Mutating a minibinder against a bacterial DUF968 domain-containing protein

The surface that the binder covered on this bacterial DUF968 domain-containing protein was built from helices and their adjoining loops. A leucine, an isoleucine and a phenylalanine gave it a nonpolar component, while glutamines, histidines and a glutamate offered polar partners.

Target sequence: MTKAEREHLSRVVALGCIVCRQLGHGETPAELHHVRSGRGIAQRADNFSVIPLCHQHHRNGGHGVAIHAGRQTWEQIFGAELELLQTNLELGGSA

Starting minibinder, 88 residues: SREAMKAYRFMRIIFGQALYYDPSPEIIEAIVEFLKAVKGMSLEEFEKRFNKLVDKLLSIGSPKFRKFILENKERLLEAGRKVLEELQ

Co-folded model of the target and the binder:
């Protein structure tokens, strides 16, 4: 992993869960979720295409709450991965 | 359109905030099925199906969830109308 990738991942984690932030629940501790939308089966994860999700919204919250428990249902409520990736880049700044 | 997308996102966020109070599977299913269908509704269909959704959510939701839905019902209704107006 490059220095630029490590620095990016650290900034993304520091933003806190983008879903909790979007819903007005403040900053919650985040894990990194690699965006899968627009990728083929053979494509590798891109360390710049990550969104920050708390444990509940990432893995633990069940169908419709955690993205790993059903991405299509989750996206209907919280937004598409690519939409959230764009929002996260705007919050993190490119400056 | 961008305005339809903004209104749809606003409605989705309000429902997402409501799930903080009651993330039960039956509530989630009802909201998701409604959100998936809204873009294909007429305004008359939207108002009828929205009222049915609210009645269902109020019948099964926790007290705090029900209070939140009632407090935000008008905002949800207006957002859905705007989605449909901007698409038609």
């Amino acid at each position: 992993m490059t220095k630029a990738e490590r620095e990016h991942l650290s900034r993304v984690v520091a933003l806190g869960c983008i879903v909790c932030r979007q819903l007005g629940h403040g900053e919650t501790p985040a894990e990194l979720h690699h965006v899968r939308s627009g990728r083929g089966i053979a494509q590798r994860a891109d360390n710049f295409s990550v969104i920050p999700l708390c444990h509940q919204h990432h893995r633990n919250g069940g169908h419709g709450v955690a993205i790993h428990a059903g991405r299509q249902t989750w996206e209907q409520i919280f937004g598409a991965e690519l939409e959230l990736l764009q929002t996260n880049l705007e919050l993190g700044g490119s400056a | 359109s961008r305005e339809a997308m903004k209104a749809y996102r606003f409605m989705r966020i309000i429902f997402g905030q409501a799930l903080y109070y009651d993330p039960s599977p039956e509530i989630i299913e009802a909201i998701v099925e409604f959100l998936k269908a809204v873009k294909g509704m007429s305004l008359e269909e939207f108002e009828k199906r929205f009222n049915k959704l609210v009645d269902k959510l109020l019948s099964i939701g926790s007290p705090k969830f029900r209070k939140f839905i009632l407090e935000n019902k008008e905002r949800l209704l207006e957002a859905g109308r705007k989605v449909l107006e901007e698409l038609q």

The binder engaged this surface with two helices. From helix 1, Arg9 and Arg12 formed salt bridges with target Glu83, while Ile13, Gln17 and Tyr20 lay along target Gln22, Leu23 and His25, and Leu19 rested on target Ile77. From helix 2, Ile28 met the target loop at Gly64, Val32 sat against target Gln76 and Ile77, and Lys36 also reached Gln76.

Every structure here was modelled, and each effect on binding came from a calculated assessment of the interface, with nothing measured. In each round, mutations were made in the best binder so far, called the template, and the variant was compared with it.

1. The opening round combined G16V, P23M and I28M. Binder Gly16, in helix 1, had only grazed target Leu23, Ile77 and Phe78, the loop residue Pro23 had brushed target Val65, and Ile28 had rested on target Gly64. The result was a predicted loss. The variant could not be placed reliably on the target, so its contacts were unknown. A branched valine may have been hard to fit where glycine faced the target, but the three mutations could not be judged separately.

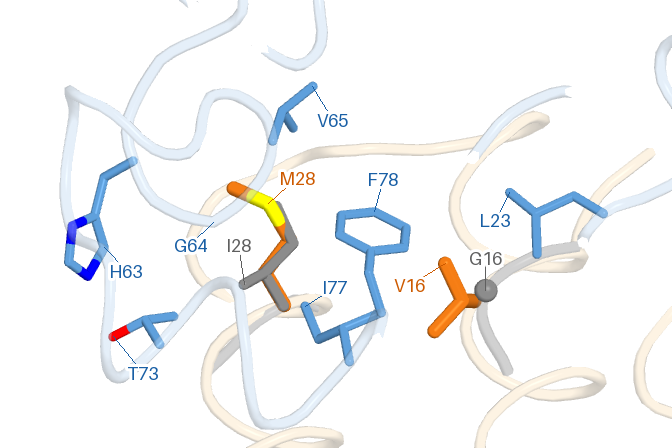
G16V and I28M are laid onto the template's pose near target Leu23, Gly64, Ile77 and Phe78, with old side chains in gray, new ones in orange and target residues in blue. Dashes in these pictures mark polar contacts in a single prediction; the discussion ignores those that don't recur across predictions.

2. R12Y, L19A and Y20F all fell in helix 1. Besides pairing with target Glu83, binder Arg12 had lain across target Gln76, Ile77 and Phe78 and hydrogen-bonded to the Ile77 backbone. Binder Leu19 had touched target Ile77, and Tyr20 had touched target His25. The modelled interface deteriorated, and no dependable pose emerged. A positive charge, a nonpolar contact and a hydroxyl were at stake together, and any of them could have mattered.

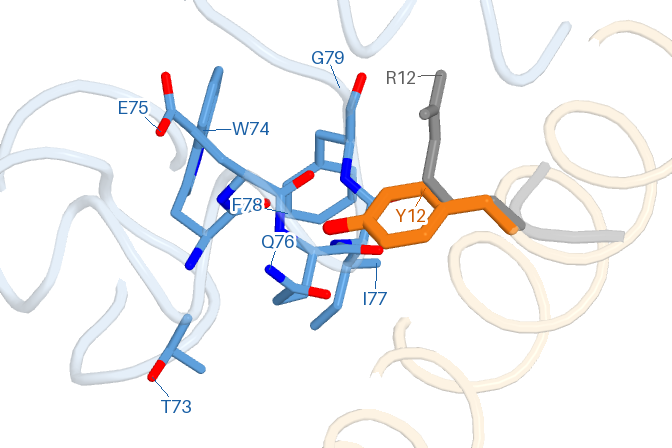
R12Y is overlaid on the template's pose beside target Gln76, Ile77, Phe78 and Gly79.

3. V32L lengthened the helix 2 side chain that sat against target Gln76 and Ile77. Predicted binding fell, and the binder's position became uncertain. Leucine is nonpolar like valine and generally suits a helix better, so the likeliest explanation was that there was too little room for its extra carbon.

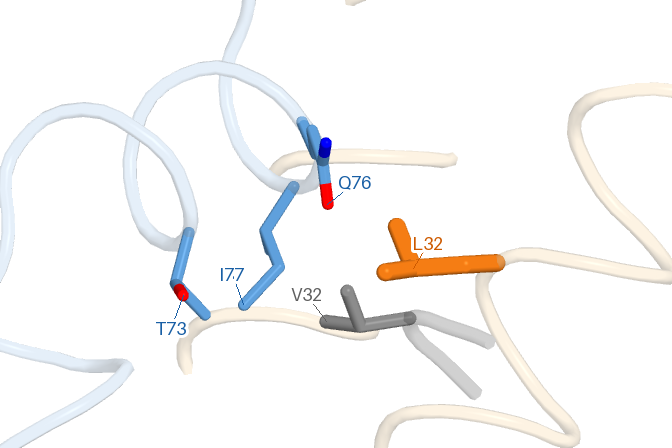
V32L is shown with target Thr73, Gln76 and Ile77.

4. R12F, Y20N and K36N spanned both binder helices. Arg12 had linked the target's Gln76 to Phe78 stretch with Glu83, Tyr20 had leaned on target His25, and Lys36 had lain against target Gln76. This set gave a predicted loss, with no trustworthy model of the complex. Phenylalanine could not have kept the salt bridge, and asparagine is short and a poor helix former, so several causes were plausible.

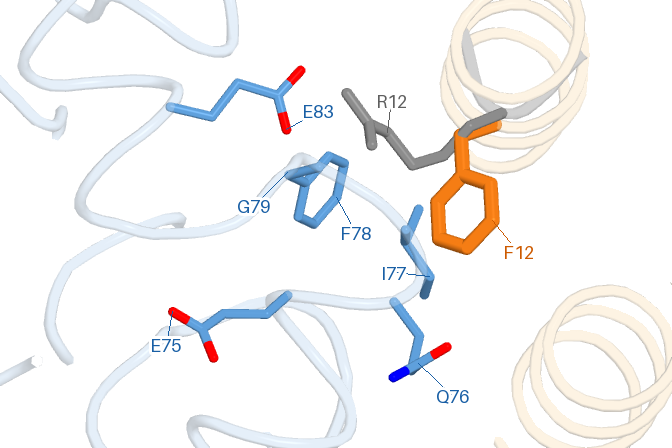
R12F is superimposed on the template's pose near target Gln76, Ile77, Phe78 and Glu83.

5. Y8R, R9Y and Y20M shifted an arginine by one position in helix 1 and replaced a ring further along. Binder Tyr8 had skimmed target Gln76, Arg9 had hydrogen-bonded to target Gln22 and paired with Glu83, and Tyr20 had met target His25. The interface deteriorated in the calculation, which left the pose unresolved. Neighbouring residues point about 100 degrees apart around a helix, so the relocated charge may have faced away from Glu83, although the methionine could also have contributed.

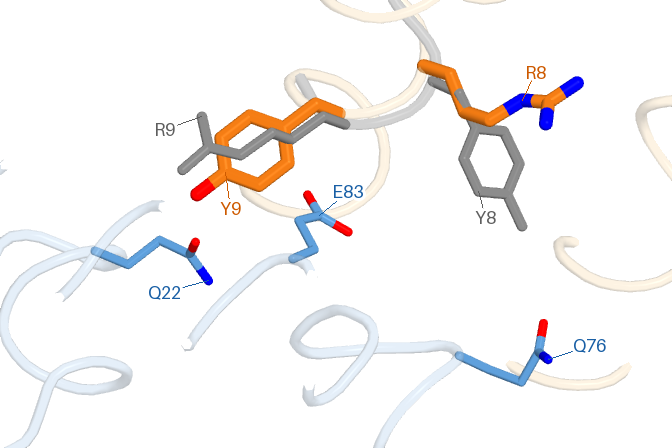
R9Y and Y8R are laid onto the template's pose with target Gln22, Gln76 and Glu83.

6. I28V removed one carbon from the binder side chain that rested on target Gly64. A predicted loss followed. No reliable contacts could be read from the variant. Valine may have reached the target loop less well in this template, though that remained a guess without a settled pose.

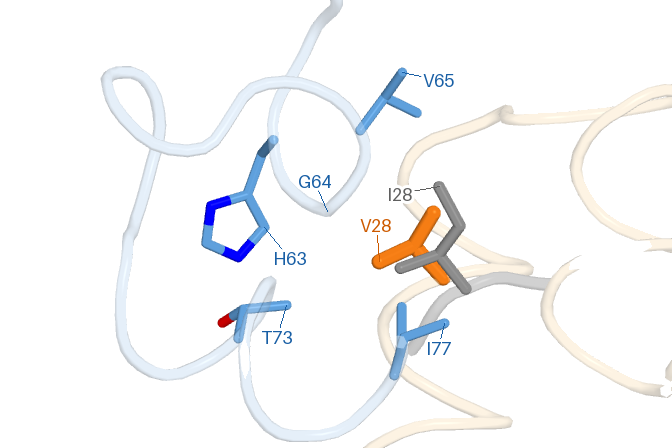
I28V is shown near target His63, Gly64 and Val65.

7. K36Q put a neutral amide in place of the helix 2 lysine lying against target Gln76. The modelled interface worsened and the docking was uncertain, leaving the starting design as the template. Either the reach of lysine or its positive charge may have been useful, and this mutation altered both.

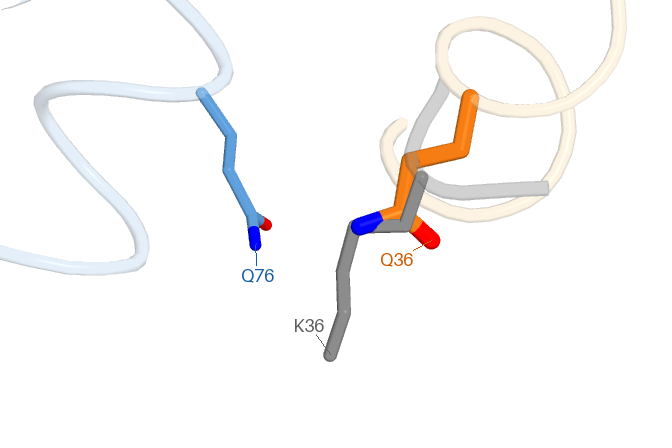
K36Q is shown beside target Gln76.

8. V32A cut the binder side chain facing target Gln76 and Ile77 down to a methyl group. It brought a large predicted gain, and the variant became the template. Ala32 still touched both target residues, and binder Leu35 now settled against Gln76, although binder Arg12 gave up its hydrogen bond to the Ile77 backbone. Taken with the leucine of round 3, this suggested that a small residue let helix 2 sit more snugly on the target. Alanine's strong preference for helices may have helped too.

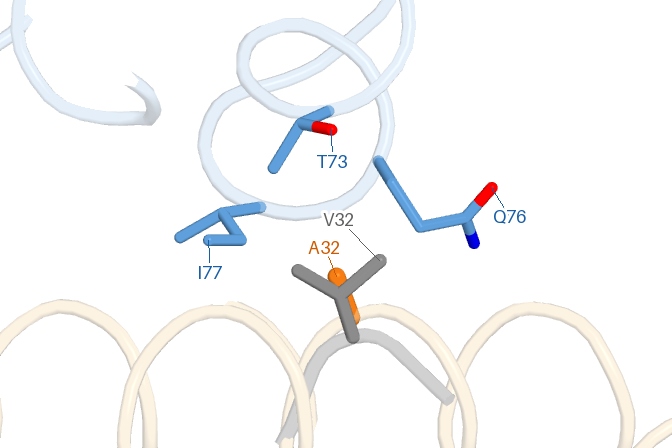
V32A is shown with target Thr73, Gln76 and Ile77.

9. R12V, I13F and K36N were made on the Ala32 template. There, binder Arg12 had lain on target Ile77, Phe78 and Gly79 while pairing with Glu83, Ile13 had touched target Gln22, and Lys36 had touched target Gln76. The modelled interface deteriorated sharply, and no credible placement was found. Removal of the arginine was a natural suspect, but the bulkier residue at 13 and the shorter one at 36 confounded the comparison.

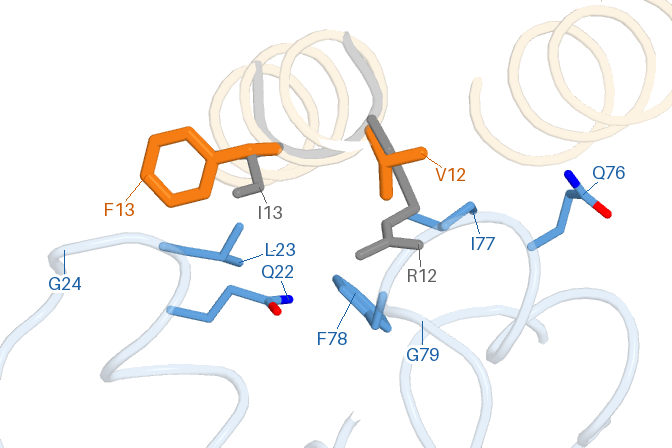
R12V and I13F are overlaid on the template's pose near target Gln22, Leu23, Ile77 and Phe78.

10. R12A truncated that same binder arginine, with its contacts to target Ile77, Phe78, Gly79 and Glu83, and changed nothing else. The predicted loss was large, and the binder no longer had a well-defined pose. Since alanine suits a helix, the missing side chain was the probable cause. Arginine appeared to do two jobs here, covering the target surface with its long stem and meeting the glutamate with its charged tip.

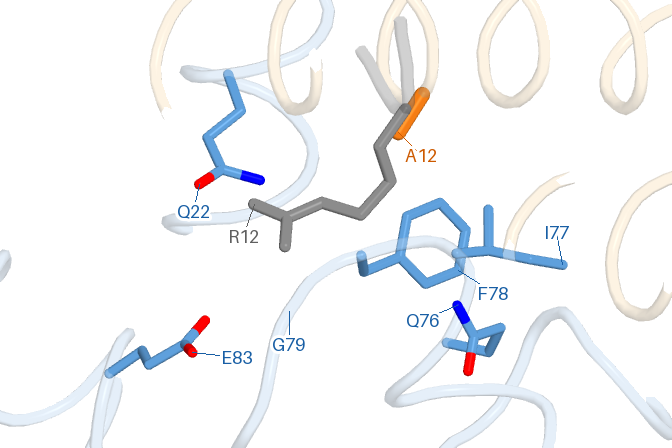
R12A is shown with target Ile77, Phe78, Gly79 and Glu83.

11. R9K exchanged one positive residue for another in helix 1, where Arg9 had formed a salt bridge with target Glu83. The modelled interface improved, and Lys9 joined Ala32 in the template. The lysine made only glancing contact with target Gln22, Glu83 and Thr87, while binder Ile28 gained a contact with target Ile77. A small shift of the whole binder was possible, but the local contacts did not explain the gain.

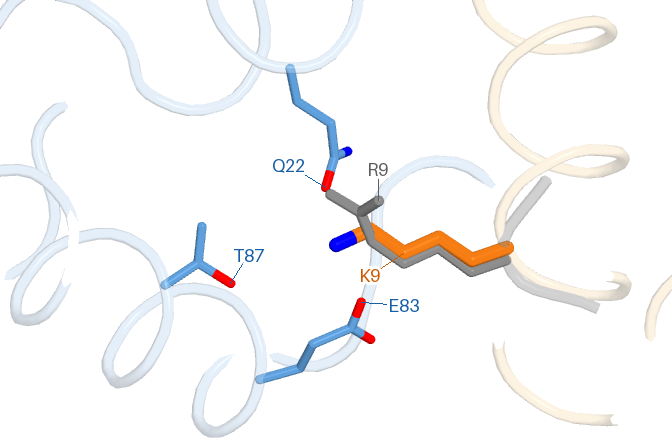
R9K is shown with target Gln22, Glu83 and Thr87.

12. I13N, P23A and I28V changed helix 1, the following loop and helix 2. Binder Ile13 had rested on target Gln22, Pro23 had just reached target Val65, and Ile28 had touched target Gly64 and Ile77. Together they gave a predicted gain, and all three were carried forward. Asn13 hydrogen-bonded to the backbone of target Gln22 and lay against Leu23, Ala23 stayed at the fringe of Val65, and Val28 met target His63 and Gly64. Elsewhere, binder Lys9 formed a salt bridge with target Glu83 and Tyr20 added target Leu23 and His57, while Arg12 lost its packing with target Phe78. The new backbone bond was an attractive explanation, but no variant isolated it. I28V alone had been unfavourable in round 6, so either its effect depended on context or its companions outweighed it.

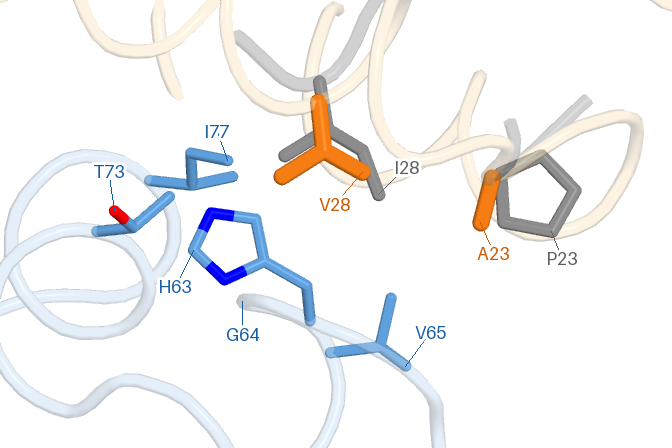
I28V and P23A are shown near target His63, Gly64, Val65 and Ile77.

13. V28R introduced a long, charged side chain where the binder's valine had met target His63 and Gly64. Predicted binding dropped steeply, and the complex could not be modelled with any assurance. The position faced the target loop at close range, where arginine probably lacked room or a partner for its charge.

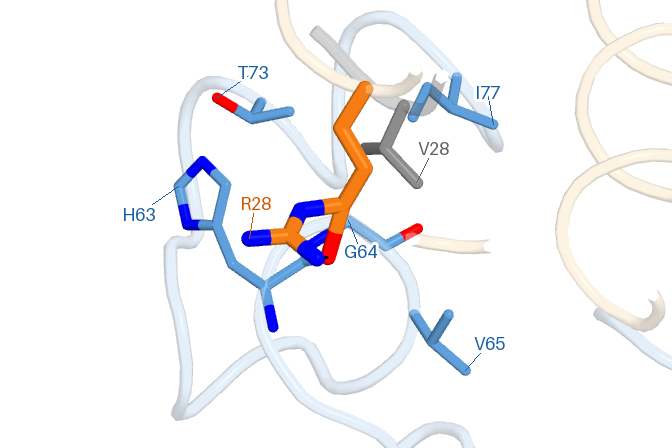
V28R is shown with target His63, Gly64, Val65 and Thr73.

14. Y20N, this time alone, replaced the helix 1 ring that now lay against target Leu23, His25 and His57. The outcome was a predicted loss. Asn20 kept only a faint contact with His25. The small amide apparently could not span a patch that the broad face of tyrosine had covered.

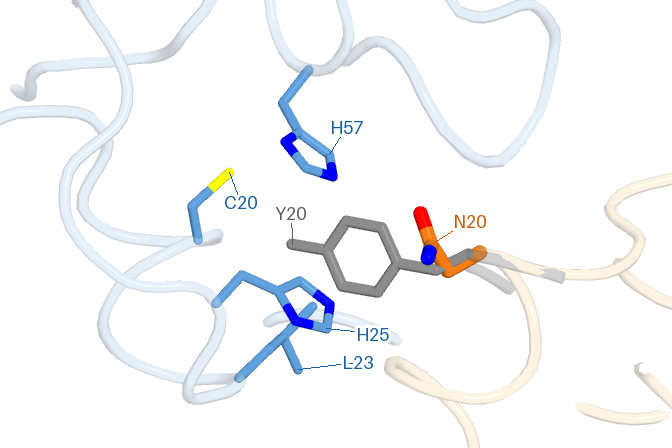
Y20N in the binder is shown with target Cys20, Leu23, His25 and His57.

15. K36R kept the positive charge on the binder residue lying against target Gln76. The modelled interface was essentially unchanged, and the template retained lysine. Arg36 rested on the same glutamine. Together with round 7, this suggested that either long, basic side chain would serve, although neither showed a salt bridge to the target.

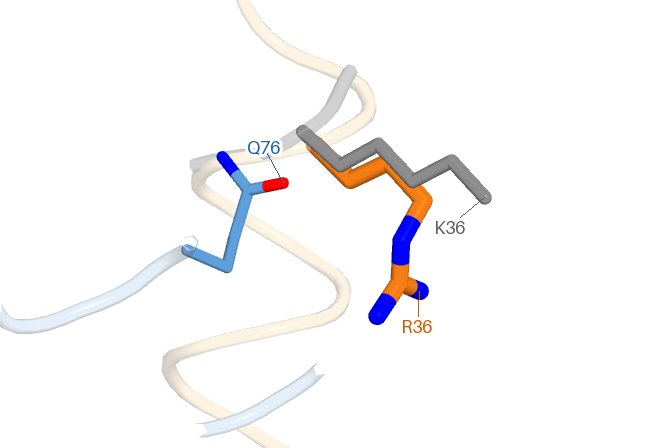
K36R is shown beside target Gln76.

16. L35H placed a polar ring in helix 2, where leucine had been in contact with target Gln76. The modelled interface deteriorated. His35 only brushed target Gln76 and Ile77. Hydrogen bonds from binder Tyr8 to target Gln76 and from binder Glu29 to target Thr73 disappeared, as did the contact of binder Ala32 with Ile77. New contacts, of binder Arg12 with target Phe78 and binder Val28 with Ile77, evidently did not compensate. The spread of these changes suggested that histidine had altered the seating of both helices.

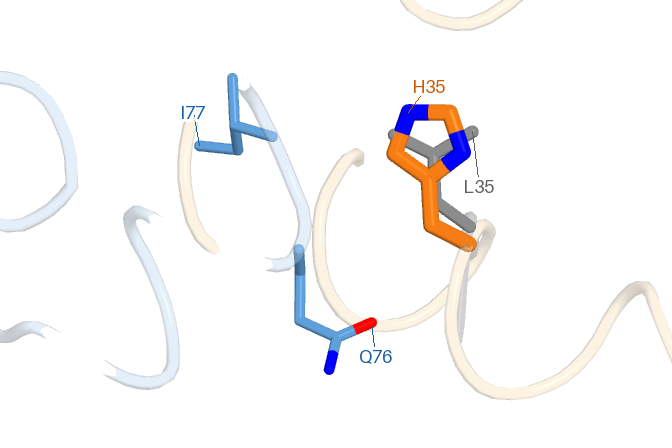
L35H is shown with target Gln76 and Ile77.

The best design was the template from round 12, carrying R9K, I13N, P23A, I28V and V32A. It represented a large predicted gain over the start, and its interface was modelled with confidence.

Final sequence: SREAMKAYKFMRNIFGQALYYDASPEIVEAIAEFLKAVKGMSLEEFEKRFNKLVDKLLSIGSPKFRKFILENKERLLEAGRKVLEELQ

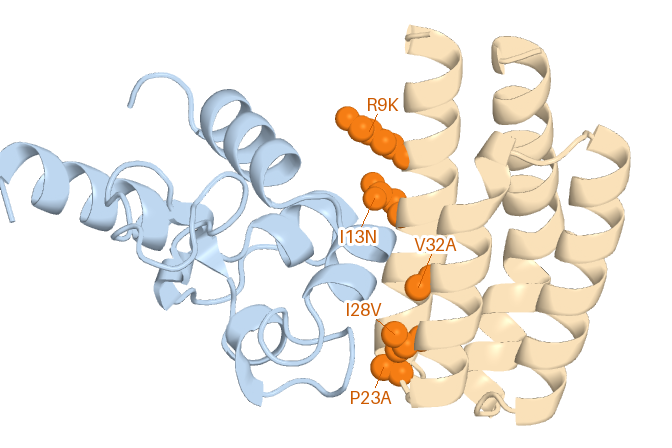
The whole final complex is shown with the target in pale blue, the binder in pale orange and the side chains that differ from the start as orange spheres.

On binder helix 1, the predictions favoured positive side chains facing target Glu83: lysine at 9 and arginine at 12, the latter also covering target Ile77. They preferred tyrosine to a small amide at 20, against target Leu23, His25 and His57. Binder Asn13 and Gln17 bonded to the target backbone at Gln22 and Leu23, Tyr8 bonded to target Gln76, and Leu19 rested on Ile77, though none of these four was tested alone.

On helix 2, the predictions favoured a close fit around target Gln76 and Ile77, with alanine at 32, leucine at 35 and a long, basic residue at 36. A compact nonpolar residue at 28 faced the target loop, beside the untested binder Glu29, which hydrogen-bonded to target His63 and Thr73. By the same predictions, the changes to avoid were removing Arg12, shrinking Tyr20, adding bulk at 32, and introducing arginine at 28, histidine at 35 or a neutral amide at 36.